# Antibody Fv mutations against a helix-turn-helix domain protein

Target, helix-turn-helix domain protein: MKLTYTVEEVAEVLGISKSSVYNLRNAGTIHQLTKLPGCLFSAKEIQSIAGLETEVNAVNYRALKAENEELAKENAKLKNSIKKITSNVLEITGEFVND

Starting design, an antibody Fv with VH and VL each numbered sequentially from its first residue: VH: QVQLQQSGPGLVKPSQTLSLTCGISGDSISNILSRWNWLRQSPSRGLEWLGRTFYFGSWYNDYAVSMKSRITINPDTSRNQFSLQLNSVTPEDTAVYYCARQFLQFPGGYFIPPDVWGRGTLVTVSS VL: QSVLTQPPSASGTPGQRVTISCSGSSSNIGRSSVNWYQQVPGKPPKLLIYYNSNRASGVSDRFSGSKSGTSASLAISGLQSEDEADYYCEAYDSSSGDPVFGGGTKLTVL

Computed backbone of the complex, before any changes:
């Protein structure tokens, strides 16, 4: 697990130029890690901004998975209902045409 | 569905300013995950990235190094659109101009290519 | 001249496999991901492949991408008449500070 990002890595993750990374830092939108040599940023902070937070992503994944499973169940239920309706229509129609 | 609708004049005289607008539907220009780009394509120079605007608490721009002295890209949040202005045009600026959206994908870690493009606007620079 | 070099044309017959090369340098393909676009005449470019080998949404699995060293390749298997188009590679170039594109390859389906 990567703990820090360089300027180049921040630019890549956020889809912006290196110049814009510095501008975001100077504006206080992102924070340089001042206790480390070089110009480094917290991977957690950058991932949070990009919507890549591990804990939030795990919660969102579980919610989406549960919704997907419920929708799959509903789709199967609807498909079975359509089959039953179709079968009933064919049975009724057969009664009208049989002699 | 995100769609981009371009508008602007197709003929510009040399030394004047080329001005185009890109309207956005299905997304907000202020979406922190979106980057709003202009590109162009000509037979002599091929495809070229011109620049972008984006929102991260404030509005920022990235401009191609070759275009920095002549280019301005502005957001218009009230109309959900963004513009391109290119000053002091010459016939070498004749091209089809495209607006395009980059959307951050999870997981990232690379330059995200544009996923939605406008239809293009041919701009001819001629007397 | 394009920073990324592609052959100006390529051809194949239906059902065959065609590859399109893209040559760059250590300042672009050598350290950055490669994207591929398809462009039908009169339309904007359409993203096919991003981050070297990932297919964009709705793109057939007949399209594949790869990268080795400072070169990239787009492969189209099971060639079909609708694959006839221009194809472009693209990568970030650290020496210019901008994204750069190949000159394009016109694919003809014979």

Every structure and every ranking below is the output of computer prediction, and none of it has been tested by experiment.

## CDR-H2: Y60 and F54

The first candidate carries one mutation, Y60K in CDR-H2 of VH. It ranks far lower than the starting design, which remains the running best. In the starting design, Y60 lies against target N23 and L24, both on a helix. With lysine, the model cannot place the complex with confidence, so there are no new contacts to read. A likely reason is that lysine gives up the aromatic ring and brings a positive charge next to the nonpolar L24.

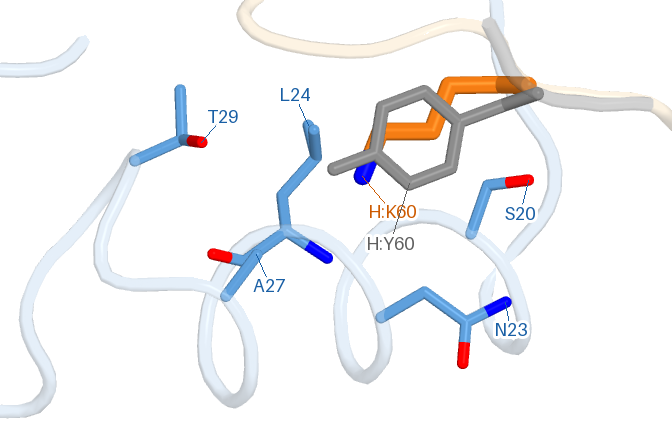
VH Y60K laid onto the earlier design's pose, with the old side chain in gray, the new one in orange and target residues, including N23 and L24, in blue. The close-ups each come from a single predicted structure, whose polar contacts are dashed; a bond that most other predictions lack is treated as absent in the text.

The next candidate has F54H, also in CDR-H2 of VH. By the score it is far inferior to the starting design, which is kept. F54 packs against target I16, in a loop, and S20, on a helix. The histidine variant has no reliably predicted position on the target. Histidine keeps a ring, but a smaller and more polar one, which probably suits I16 less well than phenylalanine does.

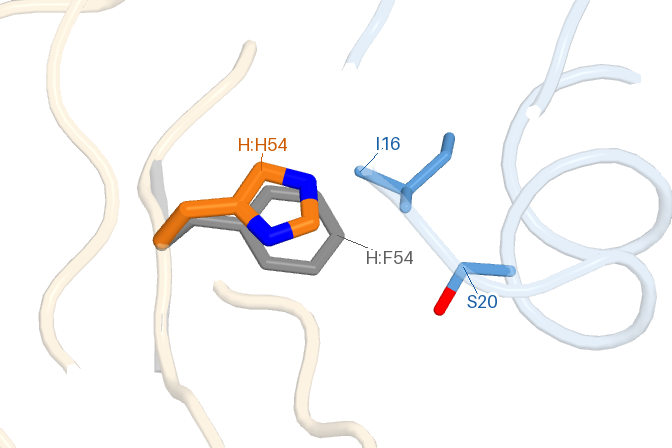
VH F54H laid onto the earlier design's pose, with target I16 and S20.

At the same VH position, F54L is tried on the starting design. This candidate is a much poorer predicted binder, and the running best does not change. The contacts at stake are the same, target I16 and S20, and once more the prediction is too uncertain to show what replaces them. Leucine is nonpolar, so greasiness alone does not seem to be enough here. Read with F54H, the result suggests that the site favors a side chain that is both aromatic and nonpolar.

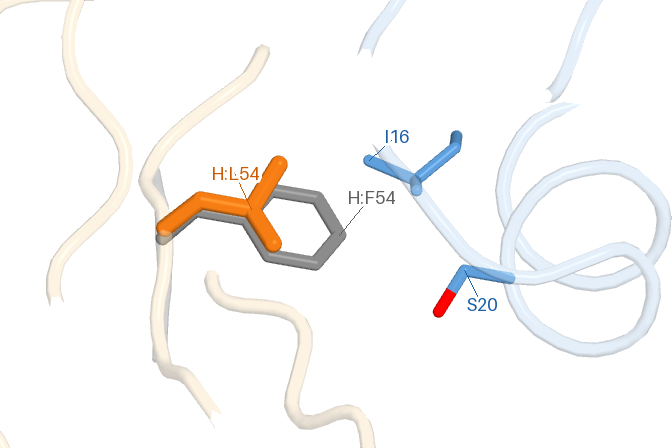
VH F54L laid onto the earlier design's pose, with target I16 and S20.

## CDR-H3 with CDR-L3

Three mutations come together in the next candidate: Y110P and P114L in CDR-H3 of VH, and D98G in CDR-L3 of VL. In silico it performs about as well as the starting design, and it is not carried forward. Y110 only brushes target E12, whereas P110 rests against it more firmly. Neither P114 nor D98 has a steady target contact, before or after. Elsewhere, VH R52 gains an H-bond to the backbone of target G15, VH D62 packs on I16 and VL Y92 packs on E12. These gains bring no clear predicted benefit, and the contacts do not say why.

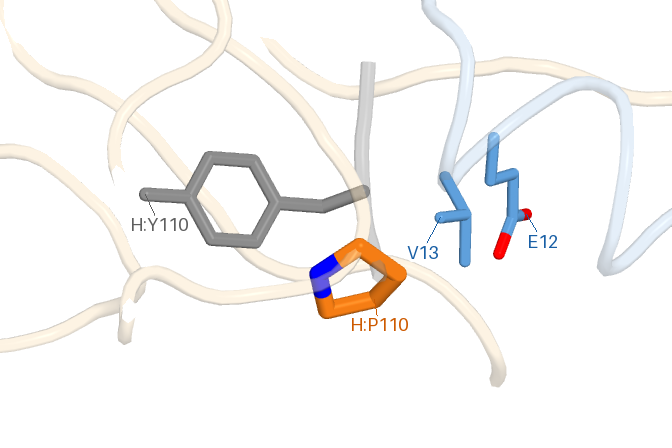
VH Y110P, with target E12 and V13.

## CDR-H1: R35

The mutation R35Q, in CDR-H1 of VH, gives a candidate that underperforms the starting design by a wide margin in silico. The starting design stays in place. Its R35 makes an H-bond to the backbone of target L14 and packs on I16. The glutamine variant yields no trustworthy pose. Glutamine can still form H-bonds, but it is shorter and uncharged, so it may not be able to do both jobs of the arginine.

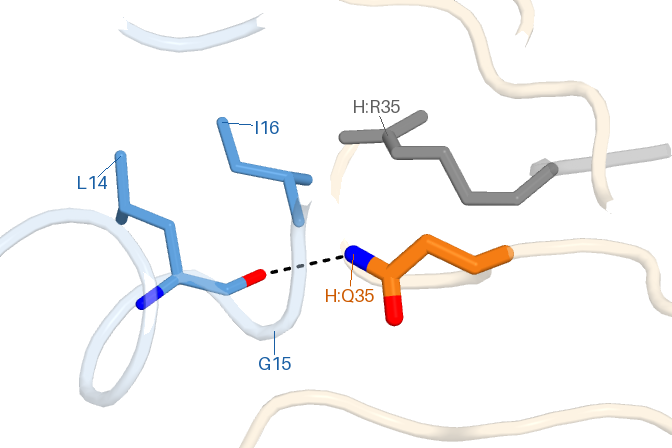
VH R35Q, with target L14, G15 and I16.

R35K is the next mutation at this VH position. The candidate ranks lower than the starting design, though not drastically so, and is set aside. K35 keeps both the H-bond to the backbone of target L14 and the packing on I16. The pose shifts, however: VL S33 gains an H-bond to target E12, while VH L104 loses its packing on L14. Lysine preserves the positive charge and much of the length, which may be why it is tolerated better than glutamine, but it offers fewer H-bonding groups than arginine.

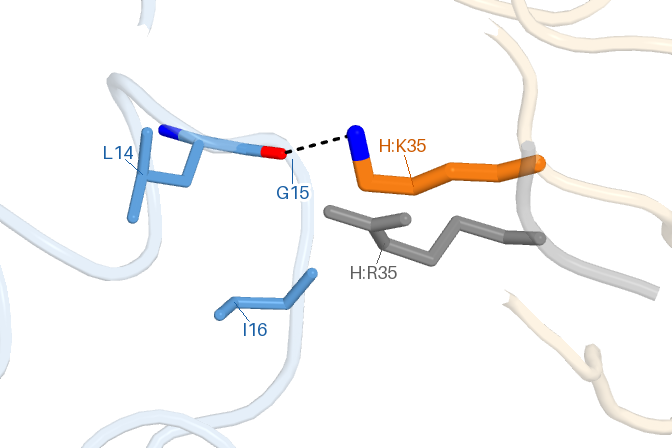
VH R35K, with target L14, G15 and I16.

## CDR-H2 position 56 and CDR-L3 position 92

In CDR-H2 of VH, F56L is the only mutation of the next candidate. It outperforms the starting design in silico and becomes the running best, so L56 is carried forward. F56 packs on target L24 and I49, both on helices, while L56 keeps only L24. VH L104 also loses its packing on target L14. The listed contacts therefore shrink while the ranking rises, and they do not explain the gain. What can be said is that a smaller, nonpolar side chain is compatible with L24.

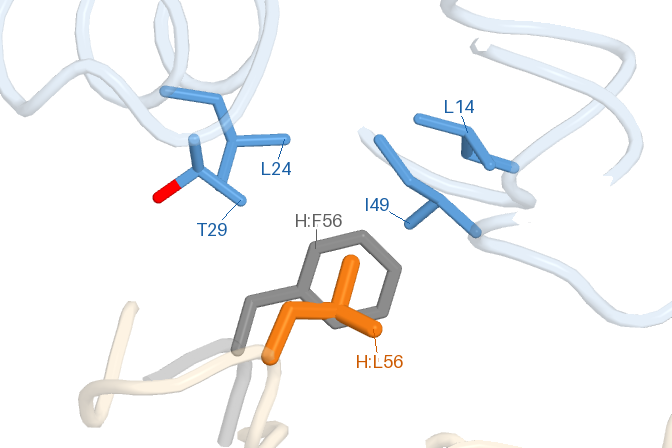
VH F56L, with target L14, L24, T29 and I49.

On the VL side, Y92M in CDR-L3 is added to the running best. The resulting candidate is inferior by the score, and the mutation is not kept. Y92 merely grazes target K18, and M92 has no steady target contact. The larger changes lie elsewhere, as the pose shifts. VH F106 gains packing on target L52, but VL R31 loses its salt bridge with target E8. Losing that pairing of opposite charges may contribute to the lower rank.

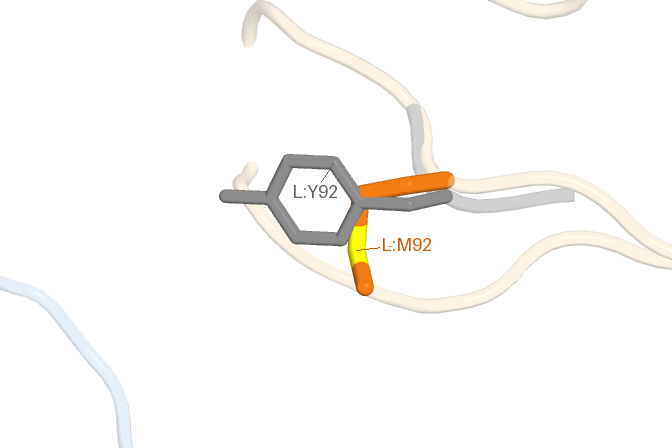
VL Y92M, with the old binder laid onto the new pose; no target residue is close enough to be drawn.

## CDR-H1 and CDR-H3 around R35, L33 and F103

The next candidate combines three VH mutations: R35S in CDR-H1, R52G in CDR-H2 and Y110R in CDR-H3. It ranks far below the running best, which is unchanged. R35 holds the backbone of target L14 through an H-bond and packs on I16. R52 lightly touches G15, I16 and S17, and Y110 lightly touches L52. No confident arrangement is predicted for the variant. Serine is too short to stand in for arginine, which may be the main loss, but the three mutations are not separated here.

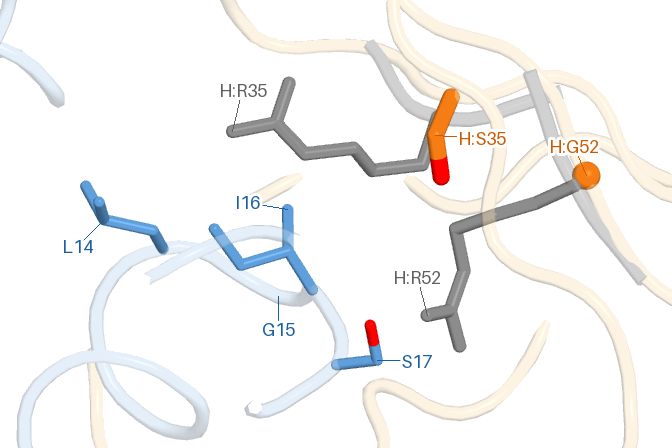
VH R35S and R52G laid onto the earlier design's pose, with target L14, G15, I16 and S17.

F103G, in CDR-H3 of VH, comes next as a single mutation. The candidate is a poorer predicted binder than the running best and goes no further. Neither F103 nor G103 has a steady contact with the target, yet the pose shifts. VH L33 gains packing on target L52 and E55, and VH R35 gains an H-bond to the backbone of G15. Since new contacts accompany a lower rank, the effect is probably indirect. Glycine has no side chain and makes a loop more flexible, which could unsettle CDR-H3.

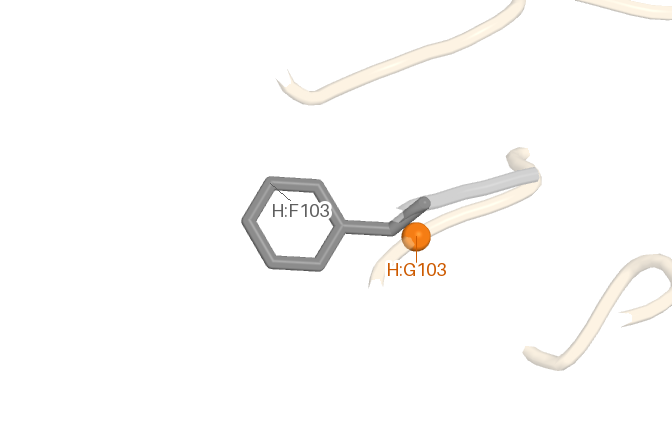
VH F103G, with the old binder laid onto the new pose; no target residue is close enough to be drawn.

With L33P in CDR-H1 of VH, the candidate ranks lower than the running best, which is retained. L33 makes only a light contact with target A50, at a helix, and P33 makes no steady one. Proline also restricts the backbone, so the mutation may disturb the loop as well as remove a small nonpolar contact.

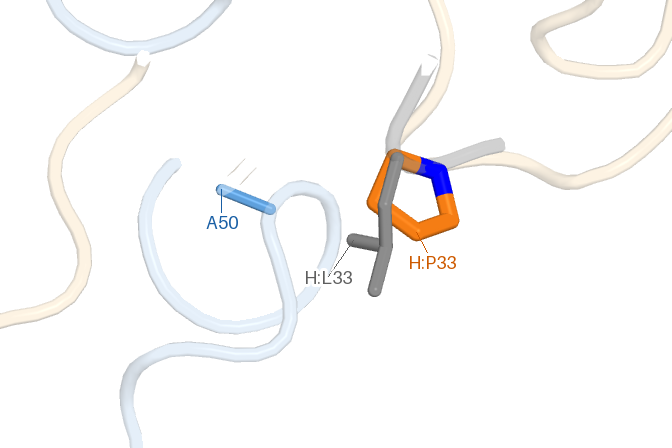
VH L33P, with target A50.

Another triple candidate brings together R35S in CDR-H1 of VH, L104S in CDR-H3 of VH and Y51L in CDR-L2 of VL. It is far inferior to the running best by the score, and none of the three is kept. R35 has its H-bond to the backbone of target L14 and its packing on I16, L104 packs on A50 and G51, and Y51 just reaches E12. The model settles on no dependable pose for the variant. Two of the changes put a small polar serine where a larger side chain makes contact, a plausible cause, though the share of each mutation is unknown.

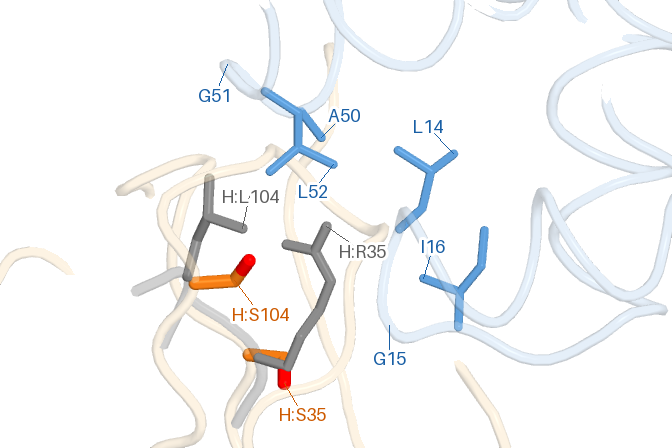
VH L104S and R35S laid onto the earlier design's pose, with target residues including L14, I16, A50 and G51.

## CDR-H2 position 60 and the CDR-H3 loop

Y60T, in CDR-H2 of VH, is tested on the running best. In silico this candidate underperforms it badly, so Y60 stays. The tyrosine packs on target N23 and L24, and with threonine the predicted placement is again unreliable. Threonine is uncharged, so charge cannot be the whole story at this position. The feature that lysine and threonine both lack is the aromatic ring.

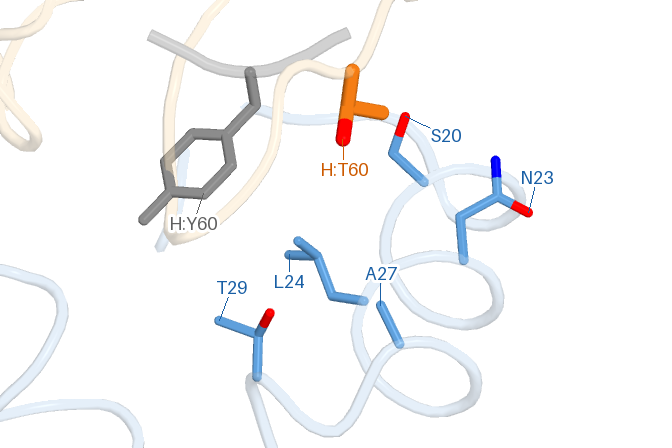
VH Y60T, with target residues including N23 and L24.

The following candidate joins L104V and G109I, both in CDR-H3 of VH, with Y92M in CDR-L3 of VL. It is superior by the score and becomes the running best, with all three mutations carried forward. L104 packs on target A50 and G51, while V104 packs on L14 and A50. G109 barely reaches L52, but I109 packs on Y5 and E9. M92 has no steady contact. As the pose shifts, VH L33 now packs on A50 and VH F111 gives up L14. The new nonpolar side chain at position 109 may help by covering more of the target. Y92M ranks lower when tried alone on the previous best, so it is an unlikely source of the gain, but L104V and G109I are never separated.

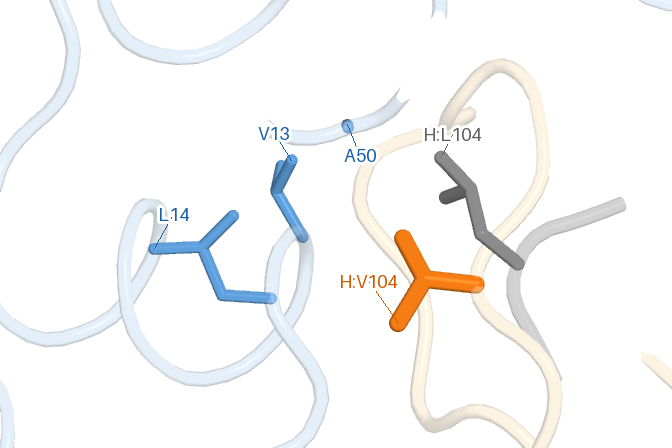
VH L104V, with the old binder laid onto the new pose and target V13, L14 and A50.

## CDR-H1 position 33 and its neighbors

One VH candidate carries R35T in CDR-H1, R52I in CDR-H2 and F106W in CDR-H3. It ranks far lower than the running best, which stands. Before the change, R35 makes an H-bond to the backbone of target L14 and packs on G15 and I16, R52 makes an H-bond to the backbone of G15, and F106 packs on Y61. Afterward no pose can be trusted. Two arginines that make H-bonds disappear at once, which may account for much of the drop, although the contribution of F106W cannot be told apart.

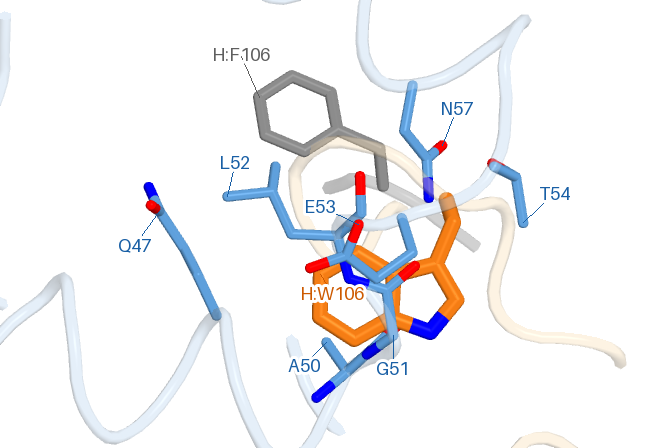
VH F106W laid onto the earlier design's pose, with target residues including Q47, G51, L52 and T54.

L33R, in CDR-H1 of VH, is then added to the running best. The candidate is a better predicted binder and takes over as the running best, so R33 is carried forward. L33 packs on target A50, whereas R33 packs on L52, in the loop that follows. VH I109 also gains packing on target E12. A likely reason is length: arginine can extend to a residue that the leucine does not contact in this pose.

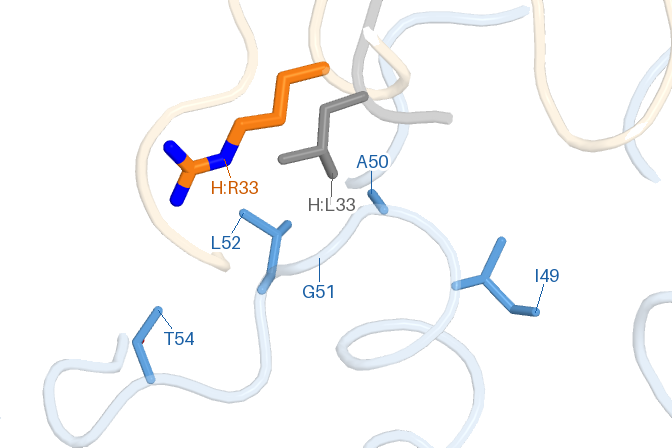
VH L33R, with target I49, A50, G51, L52 and T54.

Three neighboring mutations in CDR-H3 of VH, F103G, V104I and Q105I, make up the next candidate. It is outperformed by the running best in silico, and the trio is dropped. F103 and G103 both lack steady target contact. V104 touches V13, L14 and L52 lightly, while I104 touches only A50, and Q105 loses its slight contact with L52. The pose shifts. VH R52 gains an H-bond to the backbone of target G15 and packing on I16, and VH L56 gains I49. Against this, VH D62 loses its H-bond to target S17, and VH I109 loses K2 and Y5. Those losses may outweigh the gains. F103G also ranks lower by itself on an earlier design, but the three are not isolated here.

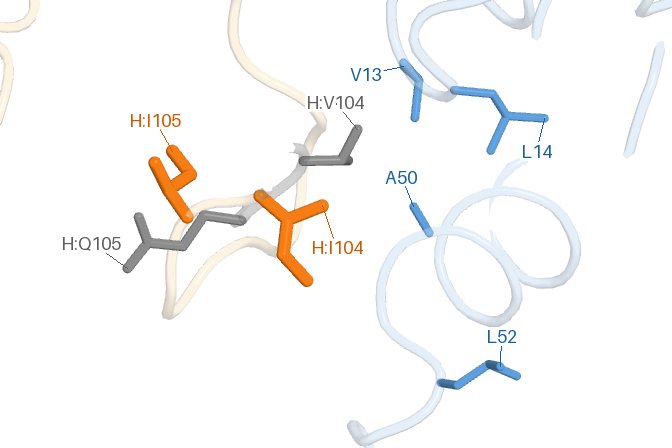
VH V104I and Q105I, with target V13, L14, A50 and L52.

R33N in CDR-H1 of VH is combined with two VL mutations, Y50L in the framework and N54G in CDR-L2. This candidate ranks far below the running best, which is kept. R33 packs on target L52, while N33 packs on A50 and makes an H-bond to its backbone. Neither VL position has a steady target contact before or after. The pose shifts, VH R52 gains an H-bond to the backbone of target G15, and VL M92 packs on E12. Asparagine is shorter than arginine and no longer packs on L52, which may matter, but the contacts do not explain so large a drop, and the VL mutations may share in it.

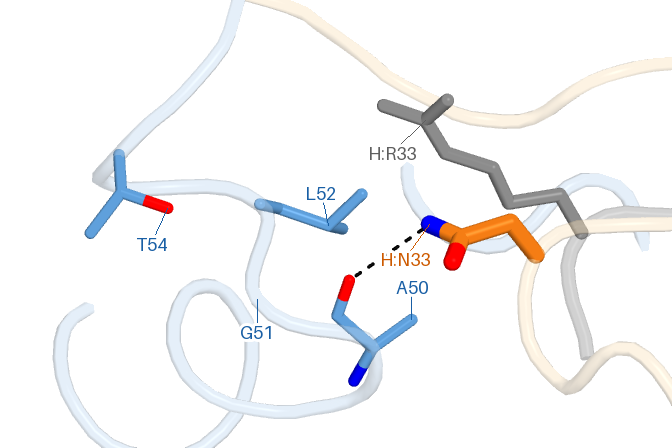
VH R33N, with target A50, G51, L52 and T54.

## The overall best design

The overall best is the candidate that adds L33R. Relative to the start it carries L33R, F56L, L104V and G109I in VH and Y92M in VL. It ranks far higher than the starting design, and its interface is predicted with confidence.

Best design, VH and VL: VH: QVQLQQSGPGLVKPSQTLSLTCGISGDSISNIRSRWNWLRQSPSRGLEWLGRTFYLGSWYNDYAVSMKSRITINPDTSRNQFSLQLNSVTPEDTAVYYCARQFVQFPGIYFIPPDVWGRGTLVTVSS VL: QSVLTQPPSASGTPGQRVTISCSGSSSNIGRSSVNWYQQVPGKPPKLLIYYNSNRASGVSDRFSGSKSGTSASLAISGLQSEDEADYYCEAMDSSSGDPVFGGGTKLTVL

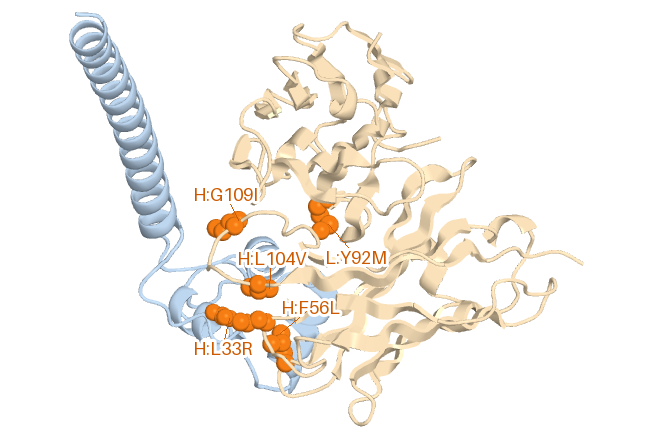
The whole final complex, with the target in pale blue, the binder in pale orange and the side chains that differ from the start as orange spheres.

## What this target wants from a binder

The predictions favor a binder whose VH does most of the work. At position 60, they favor tyrosine against target N23 and L24; lysine and threonine both rank far lower. At position 54, they favor phenylalanine against I16, with neither histidine nor leucine an adequate substitute. At position 35, arginine is preferred for its H-bond to the backbone of L14 and its packing on I16. Lysine costs less than glutamine, and serine and threonine appear only in combinations that fare badly.

Position 56 favors leucine over phenylalanine, for reasons the contacts leave open. Position 33 favors a long side chain that packs on L52: arginine improves on leucine, proline ranks below leucine in an earlier design, and asparagine falls far behind in a combination. In CDR-H3, isoleucine at 109 packs on K2, Y5, E9 and E12 in the best design, but its benefit is not separated from that of valine at 104. D62 makes H-bonds to S17 and S20 and is never mutated, so its importance is inferred from contacts alone.

The predictions advise against short or polar replacements at the VH anchors 35, 54 and 60, and against glycine at 103, which ranks lower alone and in combination. Extra contacts are a weak guide by themselves, since several candidates gain them and still rank lower.